The target is the M17 family peptidase N-terminal domain-containing protein from Nitrobacteraceae.

Target sequence: SQAARGTLVVFSDDALKLGKATTKALGAAAALVERAAAASKFKGKTGATLDILAPEGVKVDRLLVIGTGKAEEIKETDLLKFGGVLAGKIGSSADTVTVIAELPSAEMTAEQAASVASGMLLRAYKFDRYKTKKKDDEEKRGTVN

Starting binder sequence: MSEAEREFRRFLRRFQRAARENLEARGADPEMIAEIDADFEESLPKPLGGKIRSPLLEIEFPSPSILIVRPRRRPRRQ

Structure prediction before any mutation:
Amino acid sequence: SQAARGTLVVFSDDALKLGKATTKALGAAAALVERAAAASKFKGKTGATLDILAPEGVKVDRLLVIGTGKAEEIKETDLLKFGGVLAGKIGSSADTVTVIAELPSAEMTAEQAASVASGMLLRAYKFDRYKTKKKDDEEKRGTVN
Amino acid sequence: MSEAEREFRRFLRRFQRAARENLEARGADPEMIAEIDADFEESLPKPLGGKIRSPLLEIEFPSPSILIVRPRRRPRRQ
């Protein structure tokens, strides 16, 4: 969490609450999240993002906060959405992405983590499959010349 | 085999099953699912930490609380 580079991803509920391990990992940067949220009108709604570049107080290039909505109402489909949002936000990044697998009220279960991972894979798979299909079509057209 | 090791193995198996079910329910290509399952099974004999590799992403669990995600297109800029 004090990584020298890359992206750190954390989750916040709609009261801007962070999990215990998340708060500890952020240290002083936890206060930055509240200030940045106020400035950008981030309210922790389900799937919303707060994207802080070069954040002070934590040694990462990027801090990405994903809103969960109300912590006690998080559903599996929400977790899939978070994965998709995450994959979309880190798309072309070459750096390592560290995700703290902790929702505001508790560490993720295996099933919850799987839902987030599945969302990431589905987003990446559909994107890659679309690219691959375009390449095949282009190759067919190229032979017409 | 320690109880902690058994618990982490159960976590990883639950994770794999849930991920496969989610992908199937969302219409993912069966070939993609098979590759993910194969990569996961290949990684299981290794030290605890578990890894999943797909053509586009590598996901690693050094512990249940941490996911490490790396793009897999090119090693140096991904």

All structures and changes in binding described here are computational predictions, not laboratory measurements.

The first variant is M32E, with the starting binder as the template. M32, in the binder's second helix, lies against target L121 and Y125. Predicted affinity is essentially unchanged, and the template stays. The glutamate keeps Y125 and lets go of L121, which suggests that this L121 contact is dispensable.

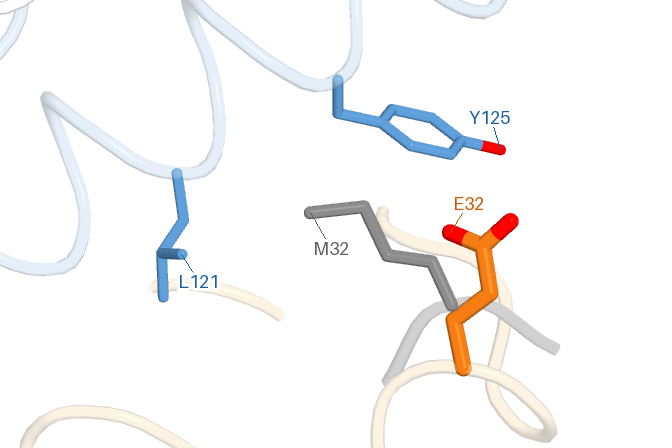
M32E beside target L121 and Y125, with the old side chain in gray, the new one in orange and target residues in blue. Each close-up shows one of several predicted models, with close polar atoms joined by dashes; the description keeps to bonds found in a majority of the models.

A19L alters the binder's first helix, where A19 makes a backbone hydrogen bond to target S118. The result is a large predicted gain, and the variant becomes the template. L19 rests against target A117, S118 and L121. Elsewhere, binder P71 reaches target I90, and binder I59 loses target A117. Leucine probably fills space along the target helix that alanine's methyl group leaves open, burying more nonpolar surface.

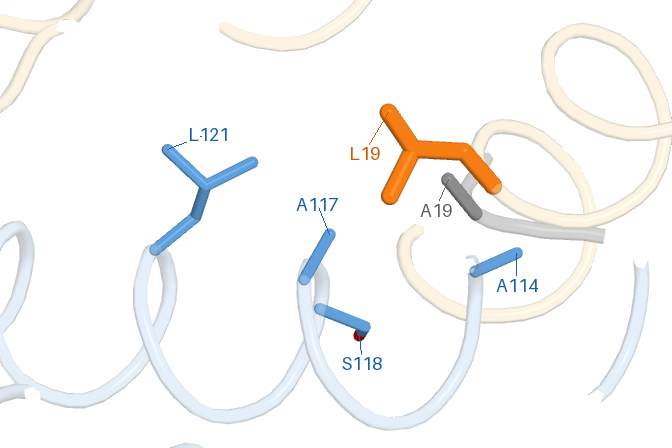
A19L with target A114, A117, S118 and L121.

N22R+A28M changes the first helix and the following loop. Binder N22 hydrogen-bonds to target E76 and touches S118, while binder A28 only grazes target L122. The pair is computed to be neutral and is not kept. R22 forms a salt bridge with target E76, a hydrogen bond to S115 and a contact with A114. M28 spreads over target L121, L122 and Y125, and binder L23 also reaches L121. The contacts do not explain why these additions bring no benefit.

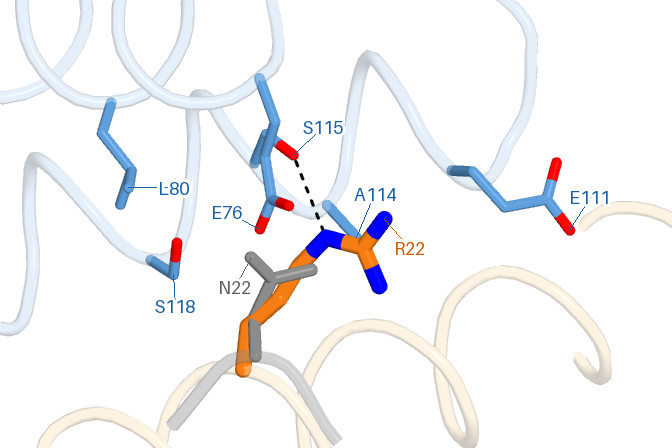
N22R with target E76, A114, S115 and S118.

N22R+L56W replaces the same asparagine, beside target E76 and S118, along with binder L56, a loop residue touching target A124. Predicted affinity holds level, so the template is unchanged. R22 repeats its salt bridge and hydrogen bond, while W56 covers target A124, Y125 and D128 and hydrogen-bonds to D128. The broader reach of the indole is apparently not enough in this combination.

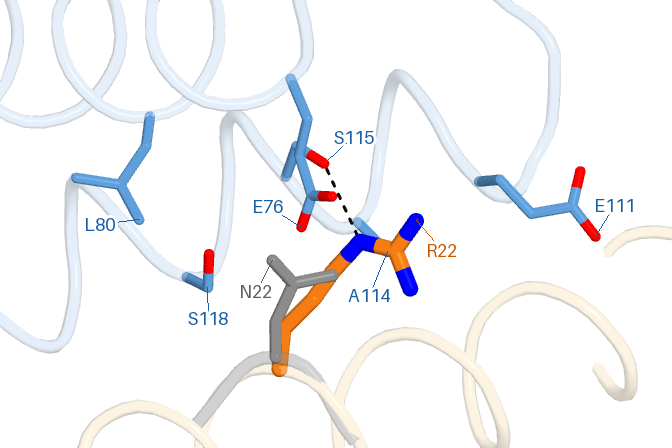
N22R near target E76, L80, S115 and S118.

In I36T+L56H+S65E, binder I36 in the second helix only brushes target L121, binder L56 touches target A124, and binder loop residue S65 shares a backbone hydrogen bond with target A101. The set is expected to hurt and is dropped. T36 remains marginal, H56 adds a hydrogen bond to target D128, and binder P71 loses target I90. E65 keeps the backbone bond but brings its carboxylate close to target E107. Repulsion between the two is a plausible cause, although the three changes are not separated.

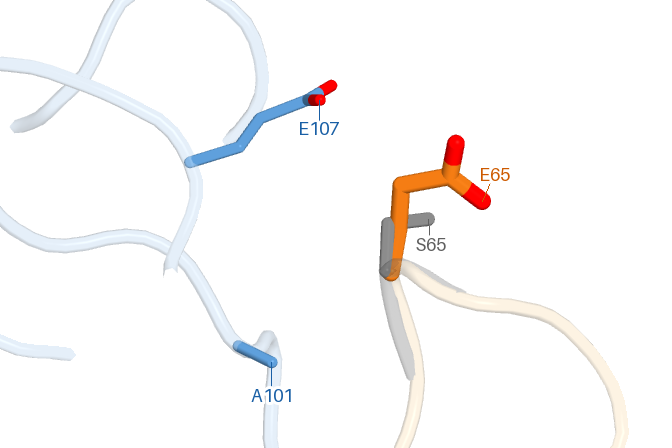
S65E with target A101 and E107.

N22R alone replaces the binder asparagine that meets target E76 and S118. There is no predicted gain or loss, and the template keeps N22. Arginine again pairs with target E76, lies along A114 and S115, and hydrogen-bonds to S115. A surface salt bridge may do little more than repay the cost of displacing water and ordering a long side chain.

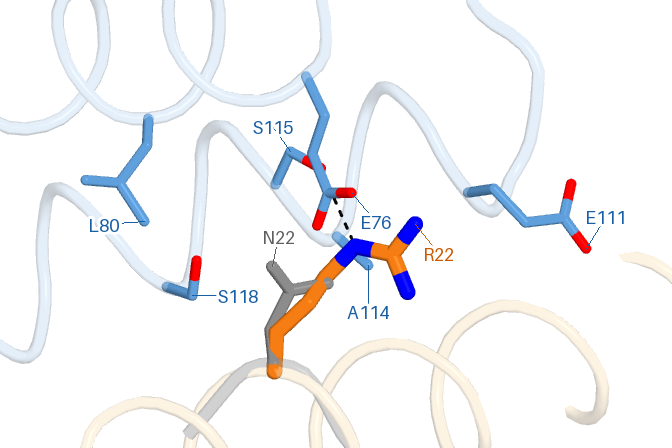
N22R among target E76, E111, A114 and S115.

A28M+L56W joins two binder loop changes, at A28, just within reach of target L122, and at L56, against target A124. Predicted affinity increases, and both changes enter the template. M28 contacts target L121, L122 and Y125, and W56 contacts target A124, Y125 and D128. Their neighbors adjust: binder D29 gains a backbone hydrogen bond to target Y125, and binder L23 and I59 gain target L121 and A117, respectively. Binder L19, L57 and V69 lose target L121, A124 and I90, respectively. Neither change helps when paired with N22R instead, so the two may cooperate in enclosing target Y125.

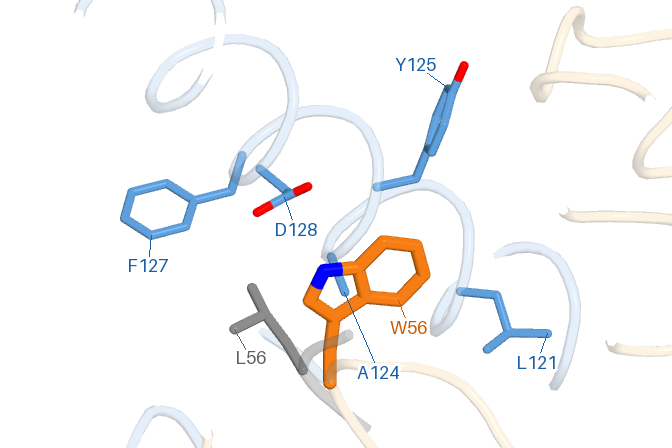
L56W with target L121, A124, Y125 and D128.

N22R is applied to this new template, where binder N22 hydrogen-bonds to target S115 and touches S118. The change is computed to make no real difference and is set aside. R22 makes its familiar contacts with target E76, A114 and S115, and binder L19 regains target L121. One polar arrangement seems to replace another of similar worth.

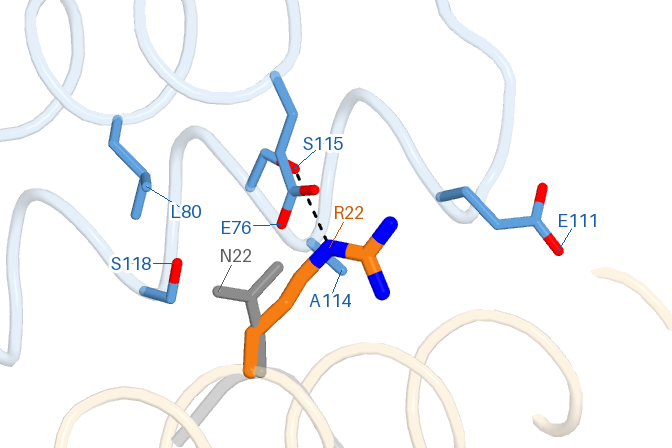
N22R beside target E76, S115 and S118.

R77K falls in the binder's C-terminal tail, where R77 has no lasting partner on the target. Predicted affinity stays where it is, as does the template. Lysine finds no stable contact either, and binder P71 loses its contact with target S93. A swap that preserves charge away from the interface probably leaves little for the target to sense.

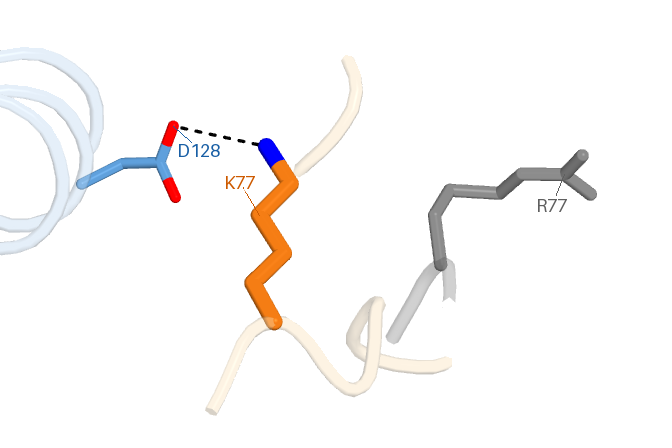
R77K and target D128, with the old binder laid onto the new pose.

M28A+L57I replaces binder M28, which spans target L121, L122 and Y125, and binder L57, a second-strand residue touching target L121. The variant is computed to be unfavorable and is not kept. A28 hardly reaches target L122, while I57 touches target M120 and L121. Binder D29 loses its hydrogen bond to target Y125 and binder L23 loses target L121, although binder L19 and M32 pick up L121. Uncovering the patch beneath the methionine is a likely cost, but the β-branched I57 may also contribute.

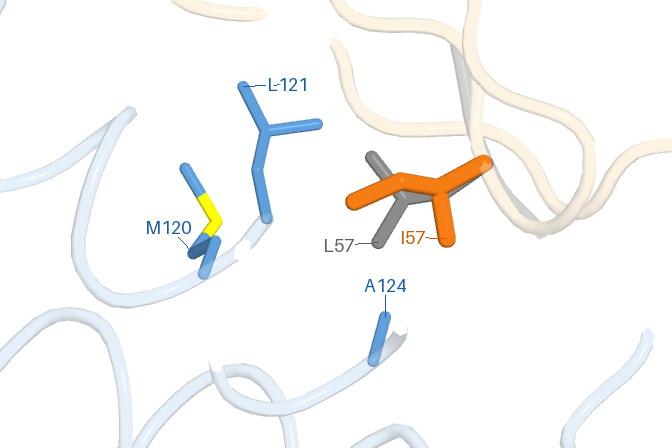
L57I with target M120, L121 and A124.

N22R+L48G+L67M involves three parts of the binder. N22 meets target S115 and S118, loop residue L48 makes no consistent target contact, and L67 in the third strand meets target V99 through both a backbone hydrogen bond and its side chain. Together the changes are expected to help, and all three are carried forward. R22 bridges to target E76 as before, G48 stays off the interface, and binder L19 regains target L121. M67 keeps the backbone bond while its side chain meets target A113. Since N22R alone is neutral on the same template, the gain seems to need at least one of the others. Flexible methionine may fit better between the target's strand and helix, or glycine may relax the binder loop.

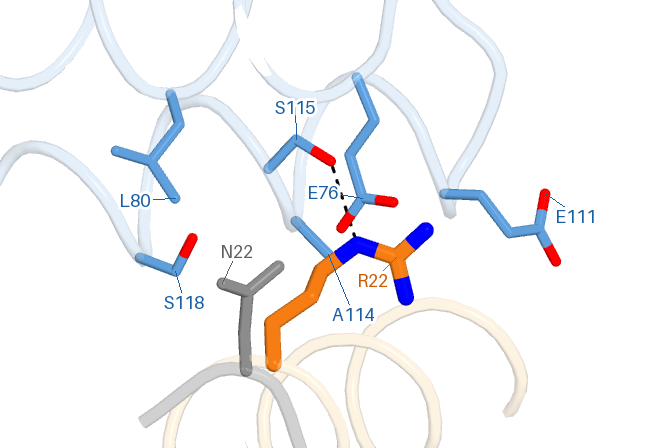
N22R with target E76, L80, A114 and S115.

M28F+W56I+M67D alters binder M28, on target L121, L122 and Y125; binder W56, on target A124 and Y125; and binder M67, on target V99 and A113. Predicted affinity decreases sharply, and the template stands. The binder shifts on the target. F28 keeps the methionine's partners, but I56 only skims target L121, and D67 loses all stable contact, including the backbone bond. Binder D29 also loses its hydrogen bond to target Y125. A charge in a nonpolar site probably disrupts the strand pairing, and removing the indole may add to the damage.

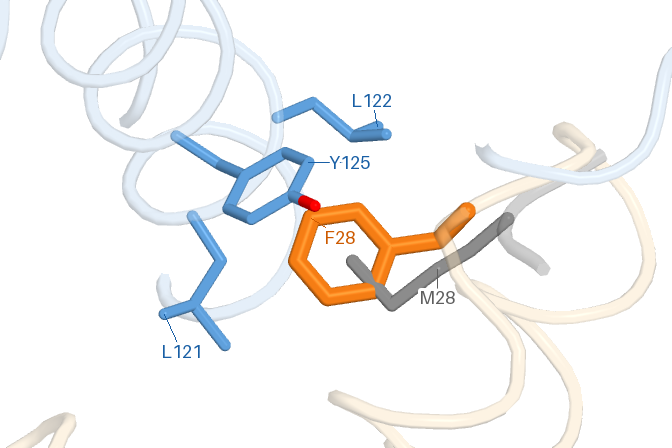
M28F with target L121, L122 and Y125.

L57I+F61Y makes conservative changes at binder L57, against target L121, and binder loop residue F61, against target A113. The outcome is a predicted loss, so neither is kept. I57 adds target M120 and Y61 stays on A113, but binder M67 and I68 lose target A113 and T98, respectively. The added hydroxyl or the altered branching may displace the third strand. L57I appears in this and an earlier unfavorable variant, which casts suspicion on it without isolating it.

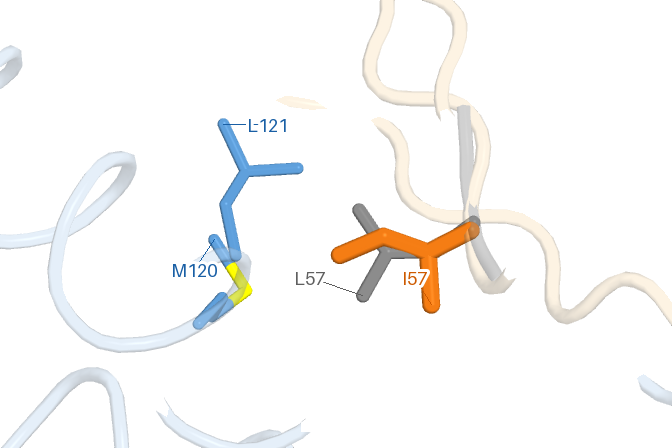
L57I beside target M120 and L121.

In F11Y+V69R+R70A, binder F11 in the first helix touches target A110. On the binder's third strand, V69 pairs its backbone with target V97 and contacts M120, while R70 only brushes target T96. The variant is computed to be strongly unfavorable and is discarded. Y11 hydrogen-bonds to the backbone of target M108 and T109, but R69 loses both of valine's partners, and A70 makes only glancing contacts. The binder moves, and its I66 now pairs with target V99, suggesting that the strand has slipped out of register. A long, charged side chain facing target M120 is a likely cause, though the other changes may share in it.

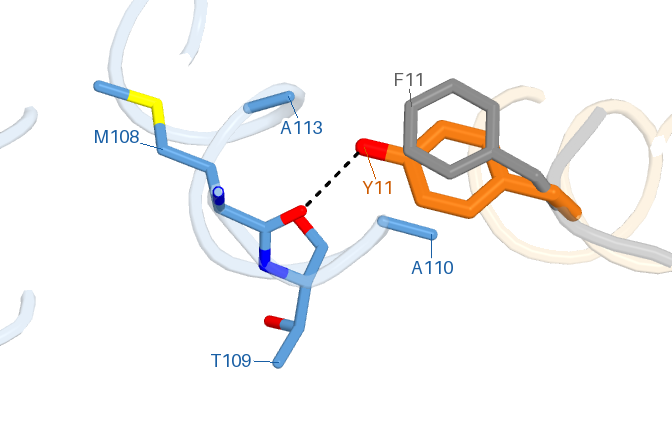
F11Y with target M108, T109, A110 and A113.

R14G+I68F+R76Q replaces binder R14, a first-helix residue that touches target A110 and forms a salt bridge with E111; binder I68, a third-strand residue on target T98; and binder R76, free in the tail. The set is expected neither to help nor to hurt and is not adopted. G14 gives up the salt bridge, F68 stays on target T98, and Q76 just reaches target K131. Binder M67 trades target A113 for V99 and V116. The salt bridge appears dispensable, unless the other changes offset its loss.

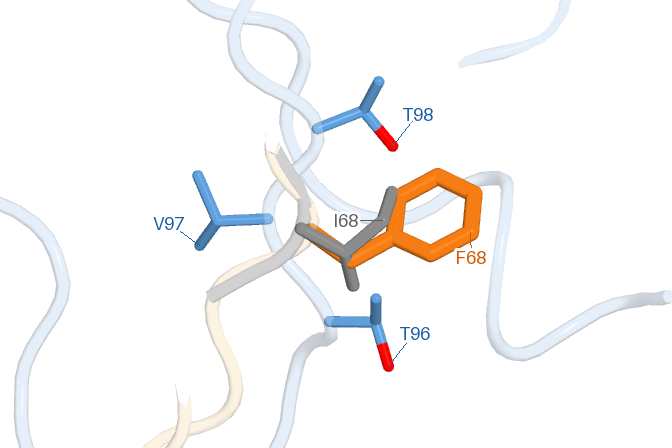
I68F with target T96, V97 and T98.

P71N+Q78K changes binder P71, which ends the third strand against target S93, and the terminal Q78, which has no regular target contact. Predicted affinity is about the same, and the template is retained. N71 touches target I90 and S92 and hydrogen-bonds to the backbone of G91 and S93, while K78 stays free. The new bonds may simply replace those that this target loop would make with water.

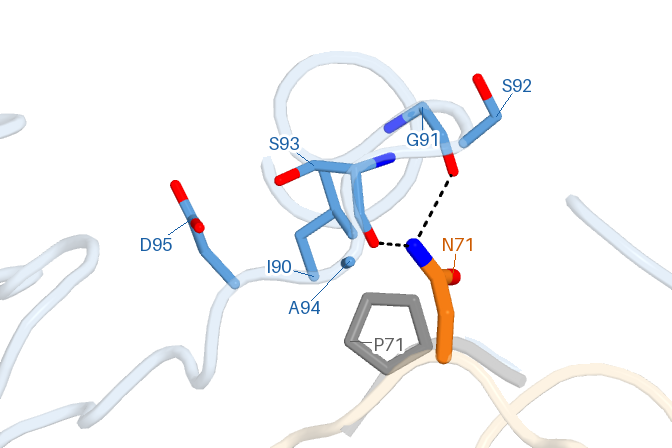
P71N with target I90, G91, S92 and S93.

R22F replaces the binder arginine that pairs with target E76, touches A114 and hydrogen-bonds to S115. The computed effect is neutral, and R22 stays. Phenylalanine lies against the same three residues without either polar interaction. With asparagine, arginine and phenylalanine faring alike, this position seems to have little need for a particular chemistry.

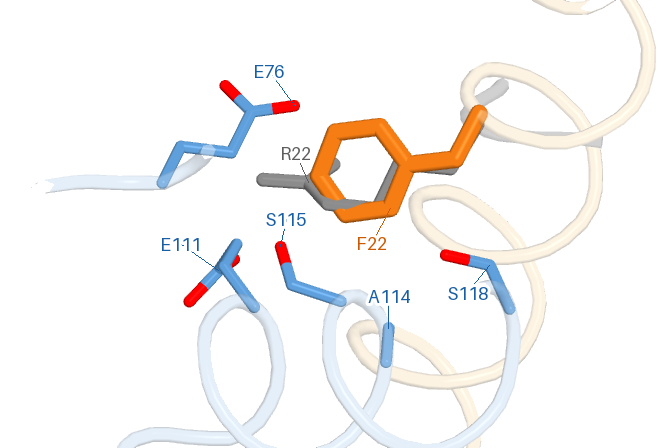
R22F with target E76, A114 and S115.

M28V+I66V+M67V puts valine at three binder positions. M28 covers target L121, L122 and Y125, third-strand I66 touches target I100, and M67 meets target V99 and A113. Predicted affinity decreases, and the variant is dropped. V28 and V66 make only faint contacts, and V67 keeps its backbone bond to target V99 but loses A113. Valine is probably too short to reach these surfaces, though the loss cannot be assigned to one position.

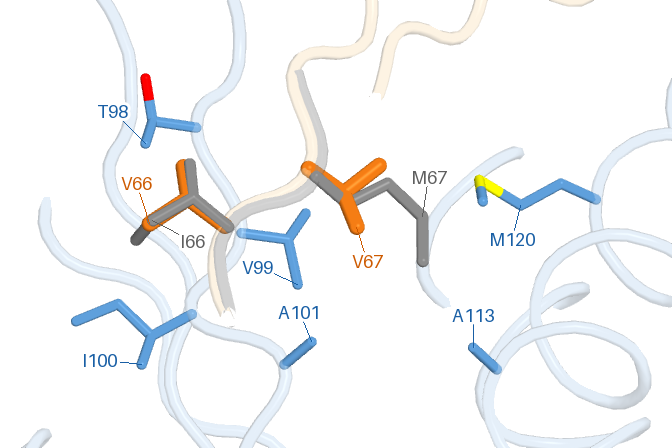
M67V and I66V with target T98, V99, I100, A101 and A113.

R77N removes a charge from the binder's tail, where R77 holds no persistent contact with the target. No change in affinity is predicted, and the template keeps its arginine. N77 is equally unengaged, consistent with a tail that contributes little to the interface.

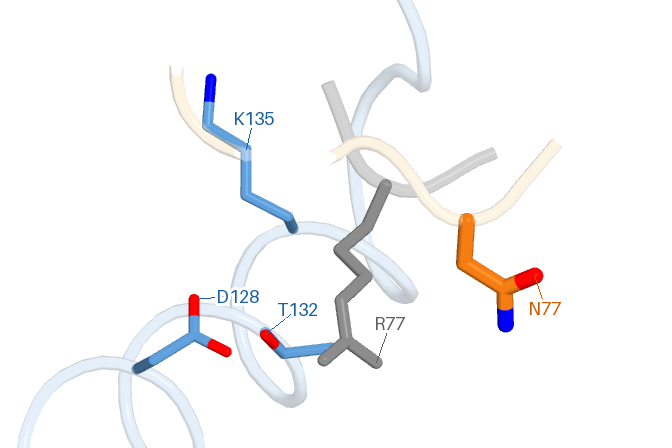
R77N with target D128, T132 and K135.

The best design overall is A19L+N22R+A28M+L48G+L56W+L67M, a large predicted gain over the starting binder, with a confidently modelled interface.

Final binder sequence: MSEAEREFRRFLRRFQRALRERLEARGMDPEMIAEIDADFEESLPKPGGGKIRSPWLEIEFPSPSIMIVRPRRRPRRQ

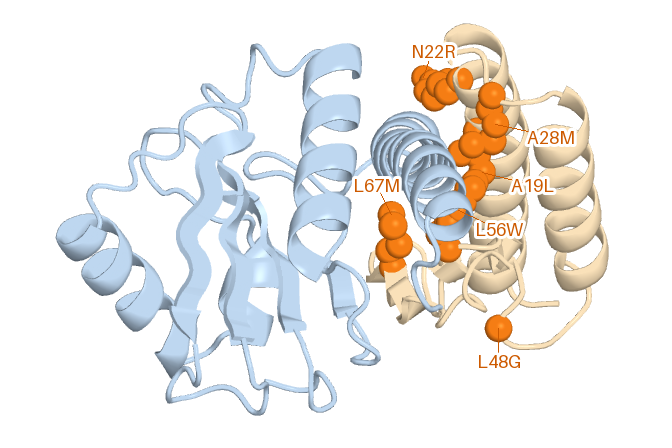
The whole final complex, with the target in pale blue, the binder in pale orange and the side chains that differ from the start as orange spheres.

The predictions favor a binder that covers the target's helical face from A110 to Y125 with nonpolar side chains. The clearest case is leucine at binder position 19, against target A117, S118 and L121, within a surface also formed by binder F11, F15, L23, L57, I59 and F61. Around target Y125, they favor a long hydrophobic residue at binder position 28 together with a large aromatic at 56, here methionine and tryptophan.

They also favor intact strand pairing, with the backbone of binder positions 65, 67 and 69 bonded to target A101, V99 and V97. The preferred side chains on this binder strand are nonpolar and long enough to reach their partners, as in I66, M67 and V69. Binder position 22 tolerates varied side chains, the tail appears indifferent, and extra salt bridges or hydrogen bonds at the rim bring no evident predicted gain.

What to avoid is inferred from combined changes and is less certain: a charge at binder position 67 or 69, an acid at 65 near target E107, smaller side chains at binder positions 28, 56, 66 and 67, and possibly isoleucine at 57.